# An antibody Fv against a lambda repressor-like protein

The starting design is an antibody Fv that sits against a lambda repressor-like predicted transcriptional regulator from Microbacterium, with VH making most of the contact.

Starting design: VH: QVQLQESGPGLVKPSQTLSLTCTVSAYSISRDYEWNWIRQHPGKGLEWIGYIDYEGYTDYNPSLKSRVTISRDTSKNQFSLKLSSVTAADTAVYYCARLGASNYFDSWGQGTTLTVSS VL: DIQMTQSPSSLSASVGDRVTITCRASQNIEDSVAWYQQKPGKVPKPLIYSASTLQSGVPSRFSGSGSGTDFTLTISSLQPEDVATYFCHQNLSSHDTFGAGTKLELK

Target: MDHSLAKLTADKVAASILRAGRSKASVASAAGIPNSTFGRKIDGHVEFTLGELLRVARAVGVSPSEYVPAEFVEAKAA

In silico complex, binder last:
């Protein structure tokens, strides 16, 4: 497992929750993720699944593209 | 509708290992949620033992952690409790239960009584 | 770990009485509280989750309130079938904890 990638995504998720003025517990509940599971994933110890990232983004009100590393953003061709 | 059913021995001798299995129907234990063991001593309250989650991660009550292992067999949709070195103090009704999306135990088994006696 | 202090440990009340049971958490748990009813010889049944949300099929005489550290379960008008033990439960941390329970009896 790429620890730095999991941590990067987790930090982006945590930042989006903070900017939205939400608690971690309220976002976890809205995303249907148990609090203990969310805690492990937001700390970067375990990766979020793609489905979880989508549900979290919807719960927070942001695009799920905010949670991908810059390496995943496709450079626009010509 | 998810259903949980405990199975295991009704009687275990001191110093042995208790082994219980929870069979889950109508919902996959590897899809979502946390799959928990909870016990209740005679005439007493509820004590959380631990869980295994949909990804296989476990966590345990610190007071029991040195004696507890929770595992699963996803092909049978079952999860199991092993509690080692039992004493009379482990006599209780043991429940399996699902912690659902709203972070409460939304489904419970019927419970199974375990008596620790010589 | 988060401790849940439930009171009273037991109480007797008459049909029609308003009954109040409280739980206090050792630290702020937001609204991460559930309440369960356990009738004699039966499995616990969820009543309330997220501090105040009534579980489907639970009579409207049951209600929950509170946030932070102080939580209350209320039965607005006690019925004979409400004889049971009631438990609060926190799930903000990974280590679930329950209150010690309140045994409710009829006078």
């Amino acid at each position: 497992m790429d620890h730095s990638l999991a941590k990067l995504t987790a930090d982006k998720v945590a930042a989006s929750i903070l900017r939205a003025g939400r608690s971690k517990a309220s976002v976890a509940s809205a995303a249907g993720i148990p609090n203990s599971t969310f805690g492990r994933k937001i700390d970067g110890h375990v990766e979020f699944t793609l489905g979880e990232l989508l549900r979290v983004a919807r719960a927070v009100g942001v695009s799920p593209s905010e949670y991908v590393p810059a390496e995943f953003v496709e450079a626009k061709a010509a | 509708q998810v259903q949980l059913q405990e199975s295991g021995p009704g009687l275990v001798k001191p110093s042995q290992t208790l082994s219980l299995t929870c069979t889950v129907s109508a919902y996959s234990i590897s899809r979502d949620y946390e799959w928990n063991w909870i016990r209740q001593h005679p005439g007493k309250g509820l004590e959380w033992i631990g869980y295994i989650d949909y990804e296989g991660y476990t966590d345990y009550n610190p007071s029991l952690k040195s004696r507890v292992t929770i595992s699963r067999d996803t092909s049978k949709n079952q999860f199991s409790l092993k509690l080692s070195s039992v004493t009379a103090a482990d006599t209780a009704v043991y429940y399996c239960a699902r912690l659902g999306a709203s972070n409460y135990f939304d489904s419970w088994g019927q419970g199974t009584t375990l008596t620790v006696s010589s | 770990d988060i401790q849940m202090t439930q009171s009273p440990s037991s109480l007797s009340a008459s049909v029609g009485d308003r009954v109040t049971i409280t739980c206090r958490a050792s630290q702020n748990i937001e609204d991460s509280v559930a309440w369960y009813q356990q009738k004699p010889g039966k499995v616990p049944k969820p009543l309330i989750y997220s501090a105040s949300t009534l579980q489907s099929g639970v009579p409207s005489r049951f209600s929950g309130s509170g946030s932070g550290t102080d939580f209350t379960l209320t039965i607005s008008s006690l019925q004979p079938e409400d004889v049971a033990t009631y438990f609060c439960h926190q799930n903000l941390s990974s280590h679930d904890t329950f209150g010690a329970g309140t045994k409710l009896e009829l006078k």

All structures and outcomes here are computed, not measured at the bench. Numbering runs sequentially along each chain. Binder residues carry a VH or VL label, and unlabelled residues are the target's.

CDR-H2 covers the target helix bearing Ser36, Thr37, Arg40 and Lys41, where VH Asp53 forms a salt bridge with Arg40 and VH Glu55 with Lys41. CDR-H1 and CDR-H3 meet Pro34, in the loop leading into that helix, while VL reaches Ser23 and Asn35.

## CDR-H2 and its neighbours

Round 1 combines VH Asp32→Gln, VH Tyr54→Arg and VH Tyr57→Asn. The aspartate grazes Arg55, VH Tyr54 rests on Thr37 and hydrogen-bonds to Lys41 and Glu52, and VH Tyr57 lies against Arg40 and Val46. The variant ranks far worse than the start. It has no reliable pose, and no single edit can be blamed.

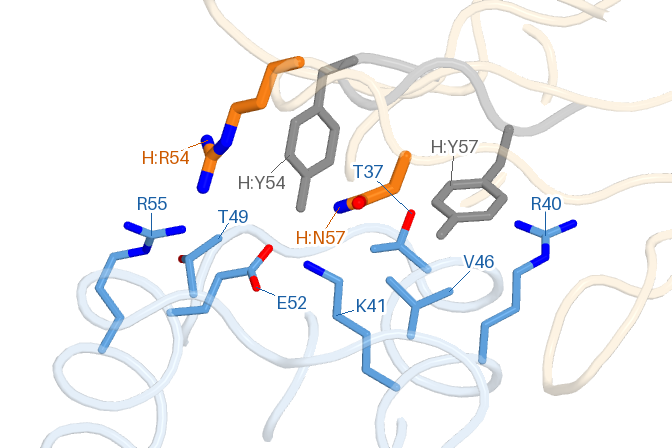
VH Tyr54→Arg and VH Tyr57→Asn near Thr37, Arg40, Lys41 and Val46, with old side chains gray, new ones orange and target residues blue. The close-ups each come from a single predicted structure, whose polar contacts are dashed; the text counts only contacts that most of the models share.

Round 2 makes VH Tyr57→Arg alone, replacing the ring over Arg40 and Val46. This is predicted to diminish binding sharply. No dependable pose emerges, plausibly because the edit removes flat packing surface and puts a positive charge beside Arg40.

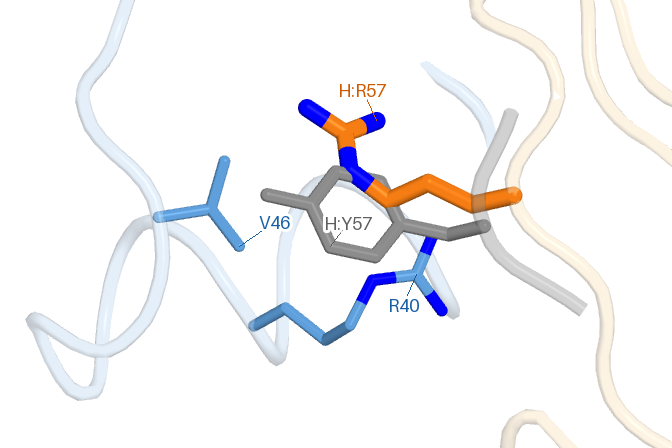
VH Tyr57→Arg beside Arg40 and Val46.

Round 3 tries VH Asp32→Tyr, VH Tyr33→Ser and VH Tyr54→Leu. The old residues respectively graze Arg55, brush Pro34, and engage Thr37, Lys41 and Glu52. The design underperforms the start in silico. VH Tyr32 now lies against Ile33 and Pro34 and hydrogen-bonds to Glu52, but the serine and leucine make no lasting contact. The gains apparently fail to cover the losses.

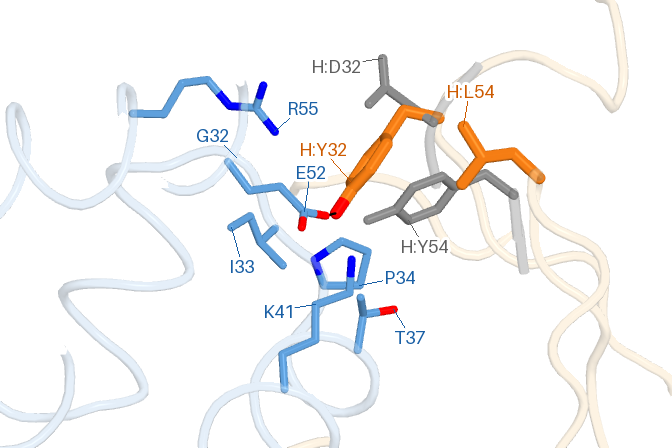
VH Asp32→Tyr and VH Tyr54→Leu near Ile33, Pro34, Thr37, Lys41 and Glu52.

Round 4 brings VH Tyr51→Phe, VH Tyr54→Met and VH Leu99→Phe. VH Tyr51 hydrogen-bonds to Ser36 and Arg40, VH Tyr54 does so to Lys41 and Glu52, and the leucine skims Pro34. A much weaker binder is expected, with no settled pose. Losing the tyrosine hydroxyls could be responsible, as could crowding near Pro34.

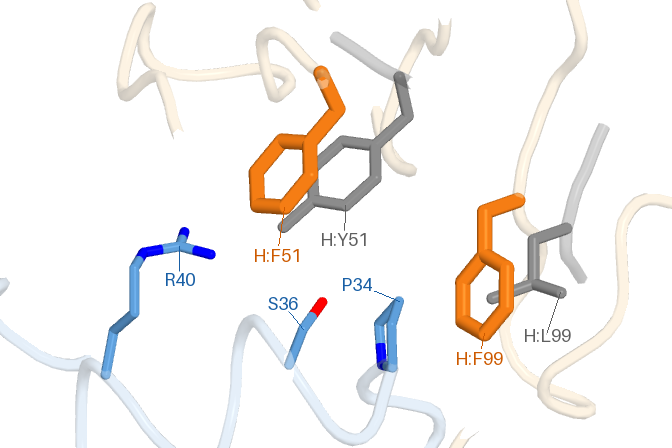
VH Tyr51→Phe and VH Leu99→Phe around Pro34, Ser36 and Arg40.

Round 5 tests VH Asp32→Leu, at the light contact with Arg55. It ranks far worse, so the start remains the best design so far. The variant cannot be placed with confidence, a larger effect than so faint a contact explains.

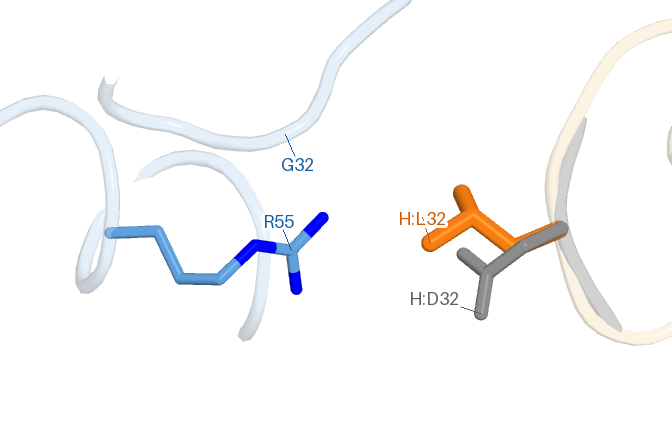
VH Asp32→Leu near Gly32 and Arg55.

## CDR-H3 and VL around Asn35

Round 6 makes VH Asn103→Gln, lengthening a side chain that sits against Pro34 and Asn35 and hydrogen-bonds to the Asn35 backbone. The edit is predicted to boost binding and is carried forward. Glutamine keeps those contacts and adds hydrogen bonds to the Ile33 backbone and the Asn35 side chain. Its extra methylene probably brings the same amide chemistry within reach of more partners.

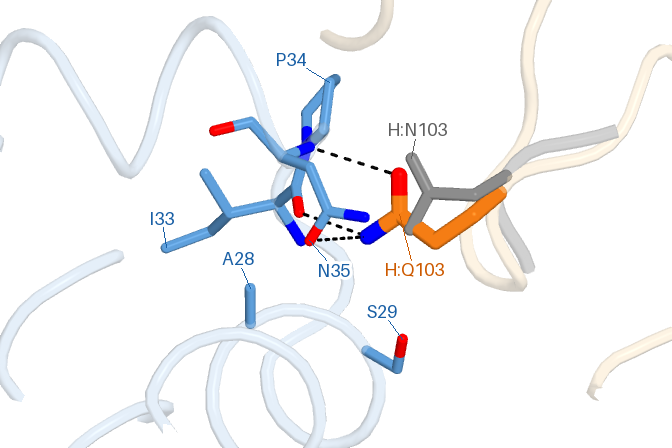
VH Asn103→Gln against Ile33, Pro34 and Asn35.

Round 7 joins VH Leu99→Pro, VL Ser32→Gly and VL Leu92→Ile. The VH leucine skims Pro34, and both VL residues lightly touch Ala25 and Asn35. The result ranks far below the best design so far and lacks a reliable pose. Proline restricts a backbone and glycine loosens it, so altered loop shapes are one possible cause.

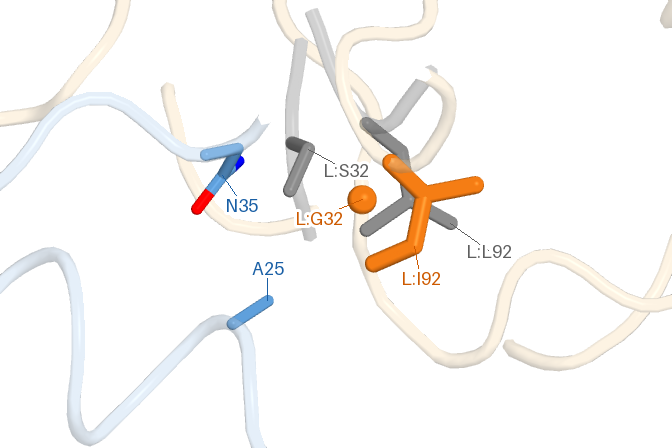
VL Leu92→Ile and VL Ser32→Gly near Ala25 and Asn35.

In round 8, VL Glu30→His replaces a hydrogen-bond partner of Ser23. It underperforms badly in silico. Histidine holds no steady contact, and VH Gln103 loses its bond to the Asn35 side chain. A salt bridge from VH Asp32 to Arg55, present in the best design so far, also disappears. The glutamate may help steady the whole Fv on the target.

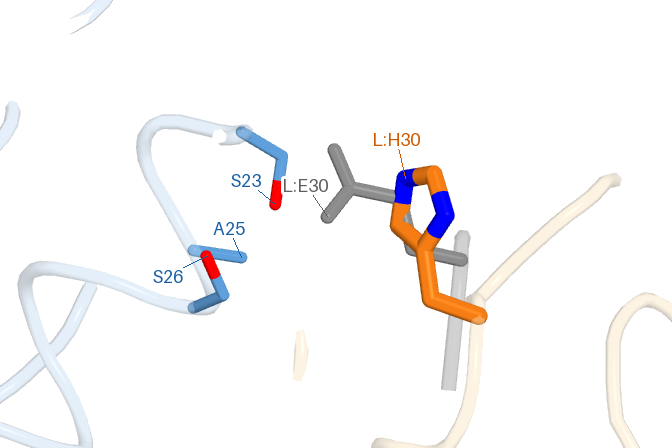
VL Glu30→His near Ser23, Ala25 and Ser26.

## The target surface from Ser23 to Thr37

Round 9 makes VH Asp59→Asn, at a position with no stable target contact. This ranks better and becomes the best design so far. The asparagine only brushes Ser36, but VH Leu99 settles onto Pro34, VH Ala101 meets Gly32, and VH Glu34 trades its Ser36 hydrogen bond for one to the Thr37 backbone. VH Asp53 loses its bond to Thr37, and VH Asp32 its salt bridge. Removing the charge seems to let the interface reseat.

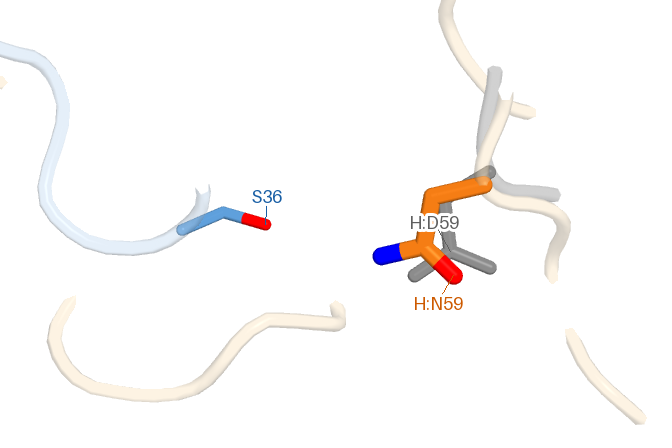
VH Asp59→Asn beside Ser36.

Round 10 tries VH Gln103→His. By now the glutamine hydrogen-bonds to Ser29 as well as Asn35 and the backbones of Ile33 and Asn35. The variant is expected to be a far weaker binder. Histidine adds packing against Ala28 and Ser29 but loses the bonds to Ser29 and the Asn35 backbone. VH Glu34 also releases the Thr37 backbone, and VH Ala101 leaves Gly32. A rigid ring probably cannot match the amide's bonding geometry.

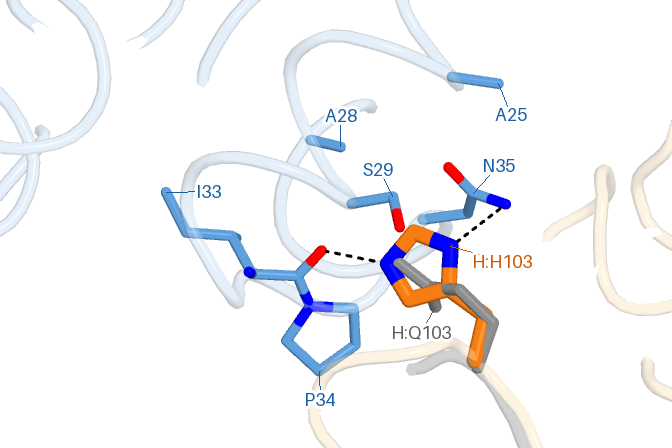
VH Gln103→His among Ala28, Ser29, Ile33, Pro34 and Asn35.

Round 11 returns to the partner of Ser23 with VL Glu30→Met. The edit is predicted to diminish binding greatly. Methionine merely grazes Ser23 and Ala25. Since histidine also loses the hydrogen bond, the position appears to favor a strong acceptor such as a carboxylate.

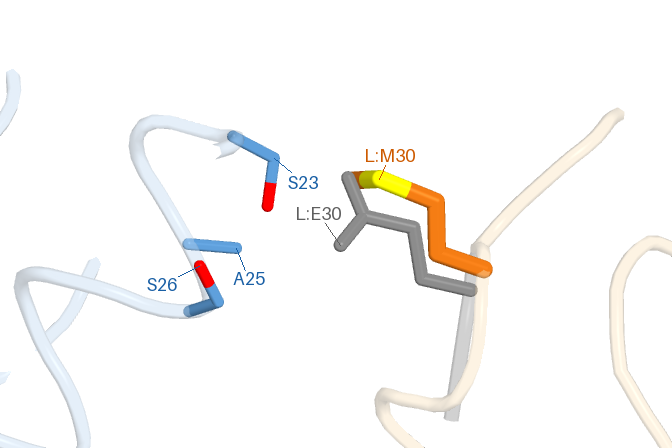
VL Glu30→Met near Ser23, Ala25 and Ser26.

Round 12 combines VH Leu99→Ile, VL Ser94→Thr and VL Asp96→Thr. The leucine rests on Pro34, the serine lightly touches Ser36, and the aspartate has no consistent contact. Together they outperform the best design so far in silico, and all are kept. Contacts at the edited positions stay the same, while VH Tyr33 closes onto Pro34 and VH Asn59 hydrogen-bonds to Ser36. The β-branched side chains may help position their neighbours, though no edit can be credited alone.

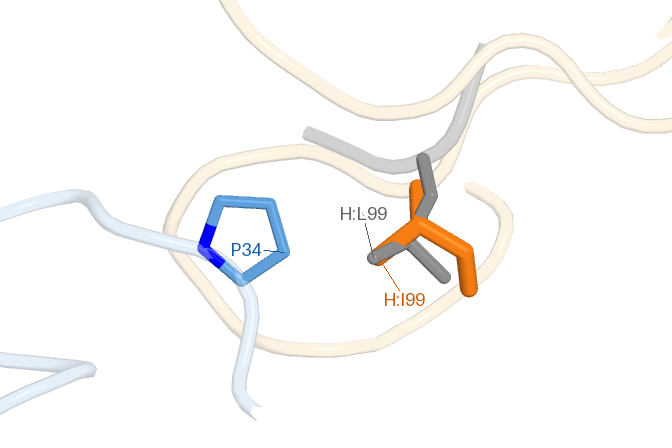
VH Leu99→Ile against Pro34.

Round 13 makes VH Gln103→Met, replacing the amide that bonds to Ser29, Ile33 and Asn35. It ranks far worse, and no trustworthy pose is found. Methionine has similar reach without the amide, which suggests that hydrogen bonding matters here beyond length.

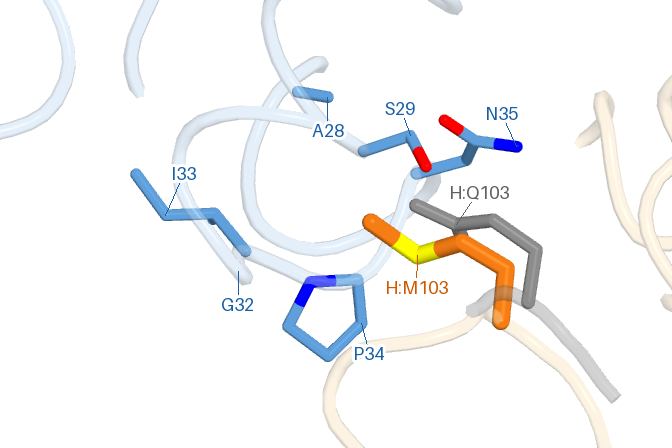
VH Gln103→Met near Ser29, Ile33, Pro34 and Asn35.

Round 14 groups VH Glu34→Asp, VH Tyr57→Phe and VL Asn91→Gln. The glutamate contacts Pro34 and hydrogen-bonds to Thr37, the tyrosine covers Arg40 and Val46, and the asparagine's backbone bonds to Asn35. Predicted binding falls steeply. Phenylalanine and glutamine preserve their positions' contacts, but aspartate leaves Pro34 and Thr37 to bond with Ser36. Although VH Ala101 gains contact with Ile33, VH Tyr33 loses its Pro34 packing, VH Tyr51 its Ser36 bond and VH Tyr54 its Lys41 bond. The shortened acid is a plausible cause, but it is not tested alone.

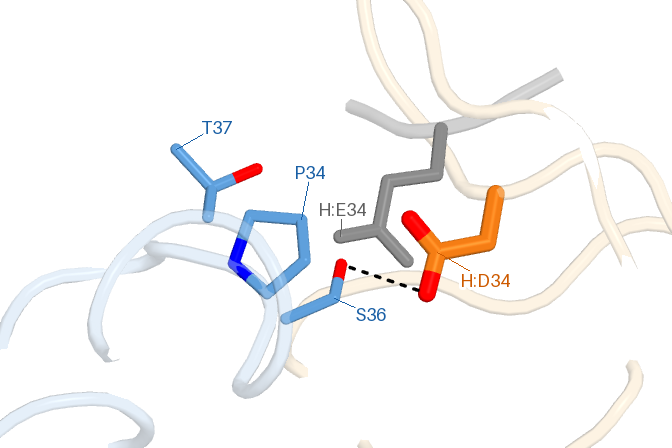
VH Glu34→Asp beside Pro34, Ser36 and Thr37.

## CDR-H3, CDR-L2 and CDR-L3

Round 15 tests VH Ser102→Arg, where the serine has no regular target contact. The ranking is about unchanged, and the edit is not kept. Arginine finds no steady partner either, which likely explains the indifference.

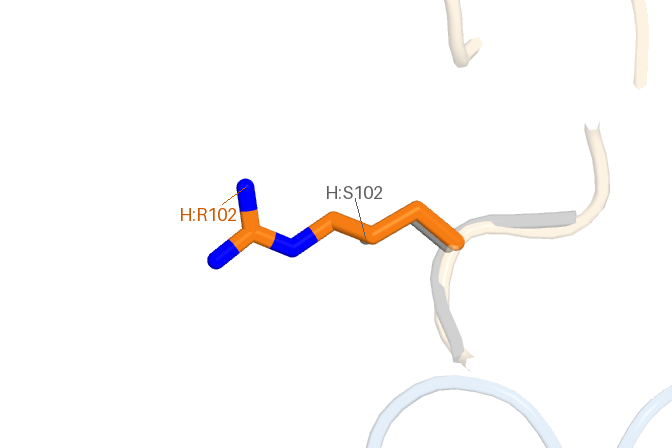
VH Ser102→Arg, with no target residue near enough to draw.

Round 16 makes VL Thr53→Ser, at a CDR-L2 position that does not engage the target. It performs much the same in silico, so threonine stays. Serine also remains uninvolved, and the lost methyl group presumably matters little.

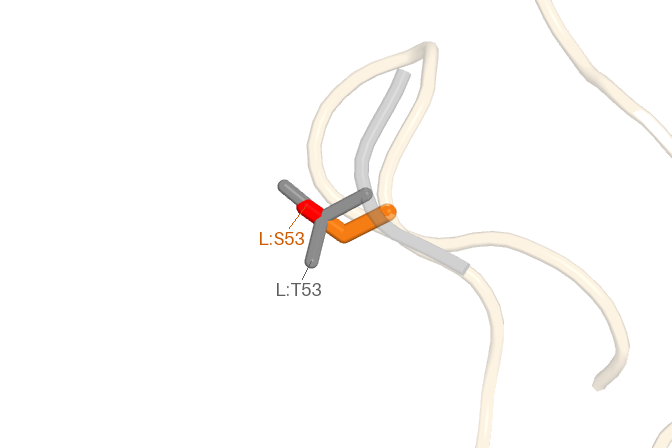
VL Thr53→Ser, with no target residue close enough to show.

Round 17 tries VL Thr94→Val, at the faint contact with Ser36. Binding is expected to be similar, and threonine is retained. Valine touches Ser36 just as lightly, suggesting that the hydroxyl contributes little.

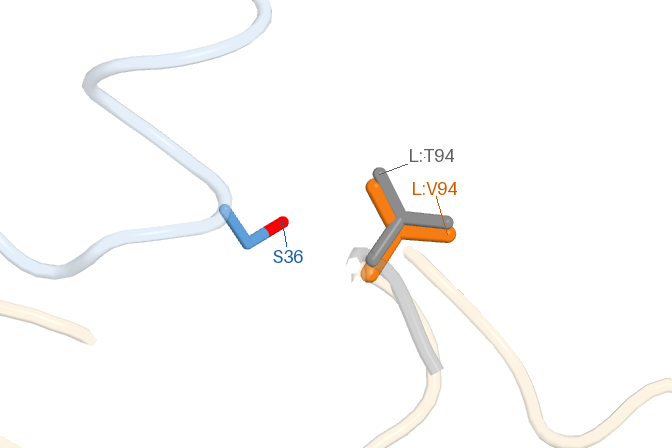
VL Thr94→Val beside Ser36.

## The whole interface

The best design overall is that of round 12, carrying VH Asp59→Asn, VH Leu99→Ile, VH Asn103→Gln, VL Ser94→Thr and VL Asp96→Thr. It ranks far better than the start, and its interface is predicted with confidence.

Final design: VH: QVQLQESGPGLVKPSQTLSLTCTVSAYSISRDYEWNWIRQHPGKGLEWIGYIDYEGYTNYNPSLKSRVTISRDTSKNQFSLKLSSVTAADTAVYYCARIGASQYFDSWGQGTTLTVSS VL: DIQMTQSPSSLSASVGDRVTITCRASQNIEDSVAWYQQKPGKVPKPLIYSASTLQSGVPSRFSGSGSGTDFTLTISSLQPEDVATYFCHQNLSTHTTFGAGTKLELK

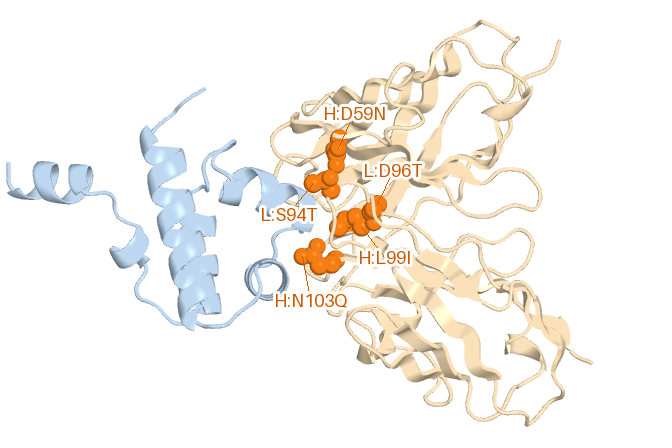
The final complex, with the target pale blue, the binder pale orange and side chains that differ from the start as orange spheres.

The predictions favor well-placed polar groups: glutamine at VH 103 for Ser29, Ile33 and Asn35, glutamate at VL 30 for Ser23, and neutral asparagine at VH 59 beside Ser36. Pro34 is surrounded by VH Tyr33, VH Ile99 and VH Glu34, whose length probably lets it bond to Thr37 too. Along the helix, the favored design keeps tyrosines at VH 51, 54 and 57. VH Asp53 and VH Glu55 complement Arg40 and Lys41, though neither is varied here.

The predictions disfavor histidine or methionine at VH 103 and VL 30, arginine at VH 57 and leucine at VH 32. They also disfavor every tested combination that replaces VH Tyr54, shortens VH Glu34 or puts proline and glycine into the loops. VH 102, VL 53 and VL 94 tolerate the single edits tried, with no predicted gain.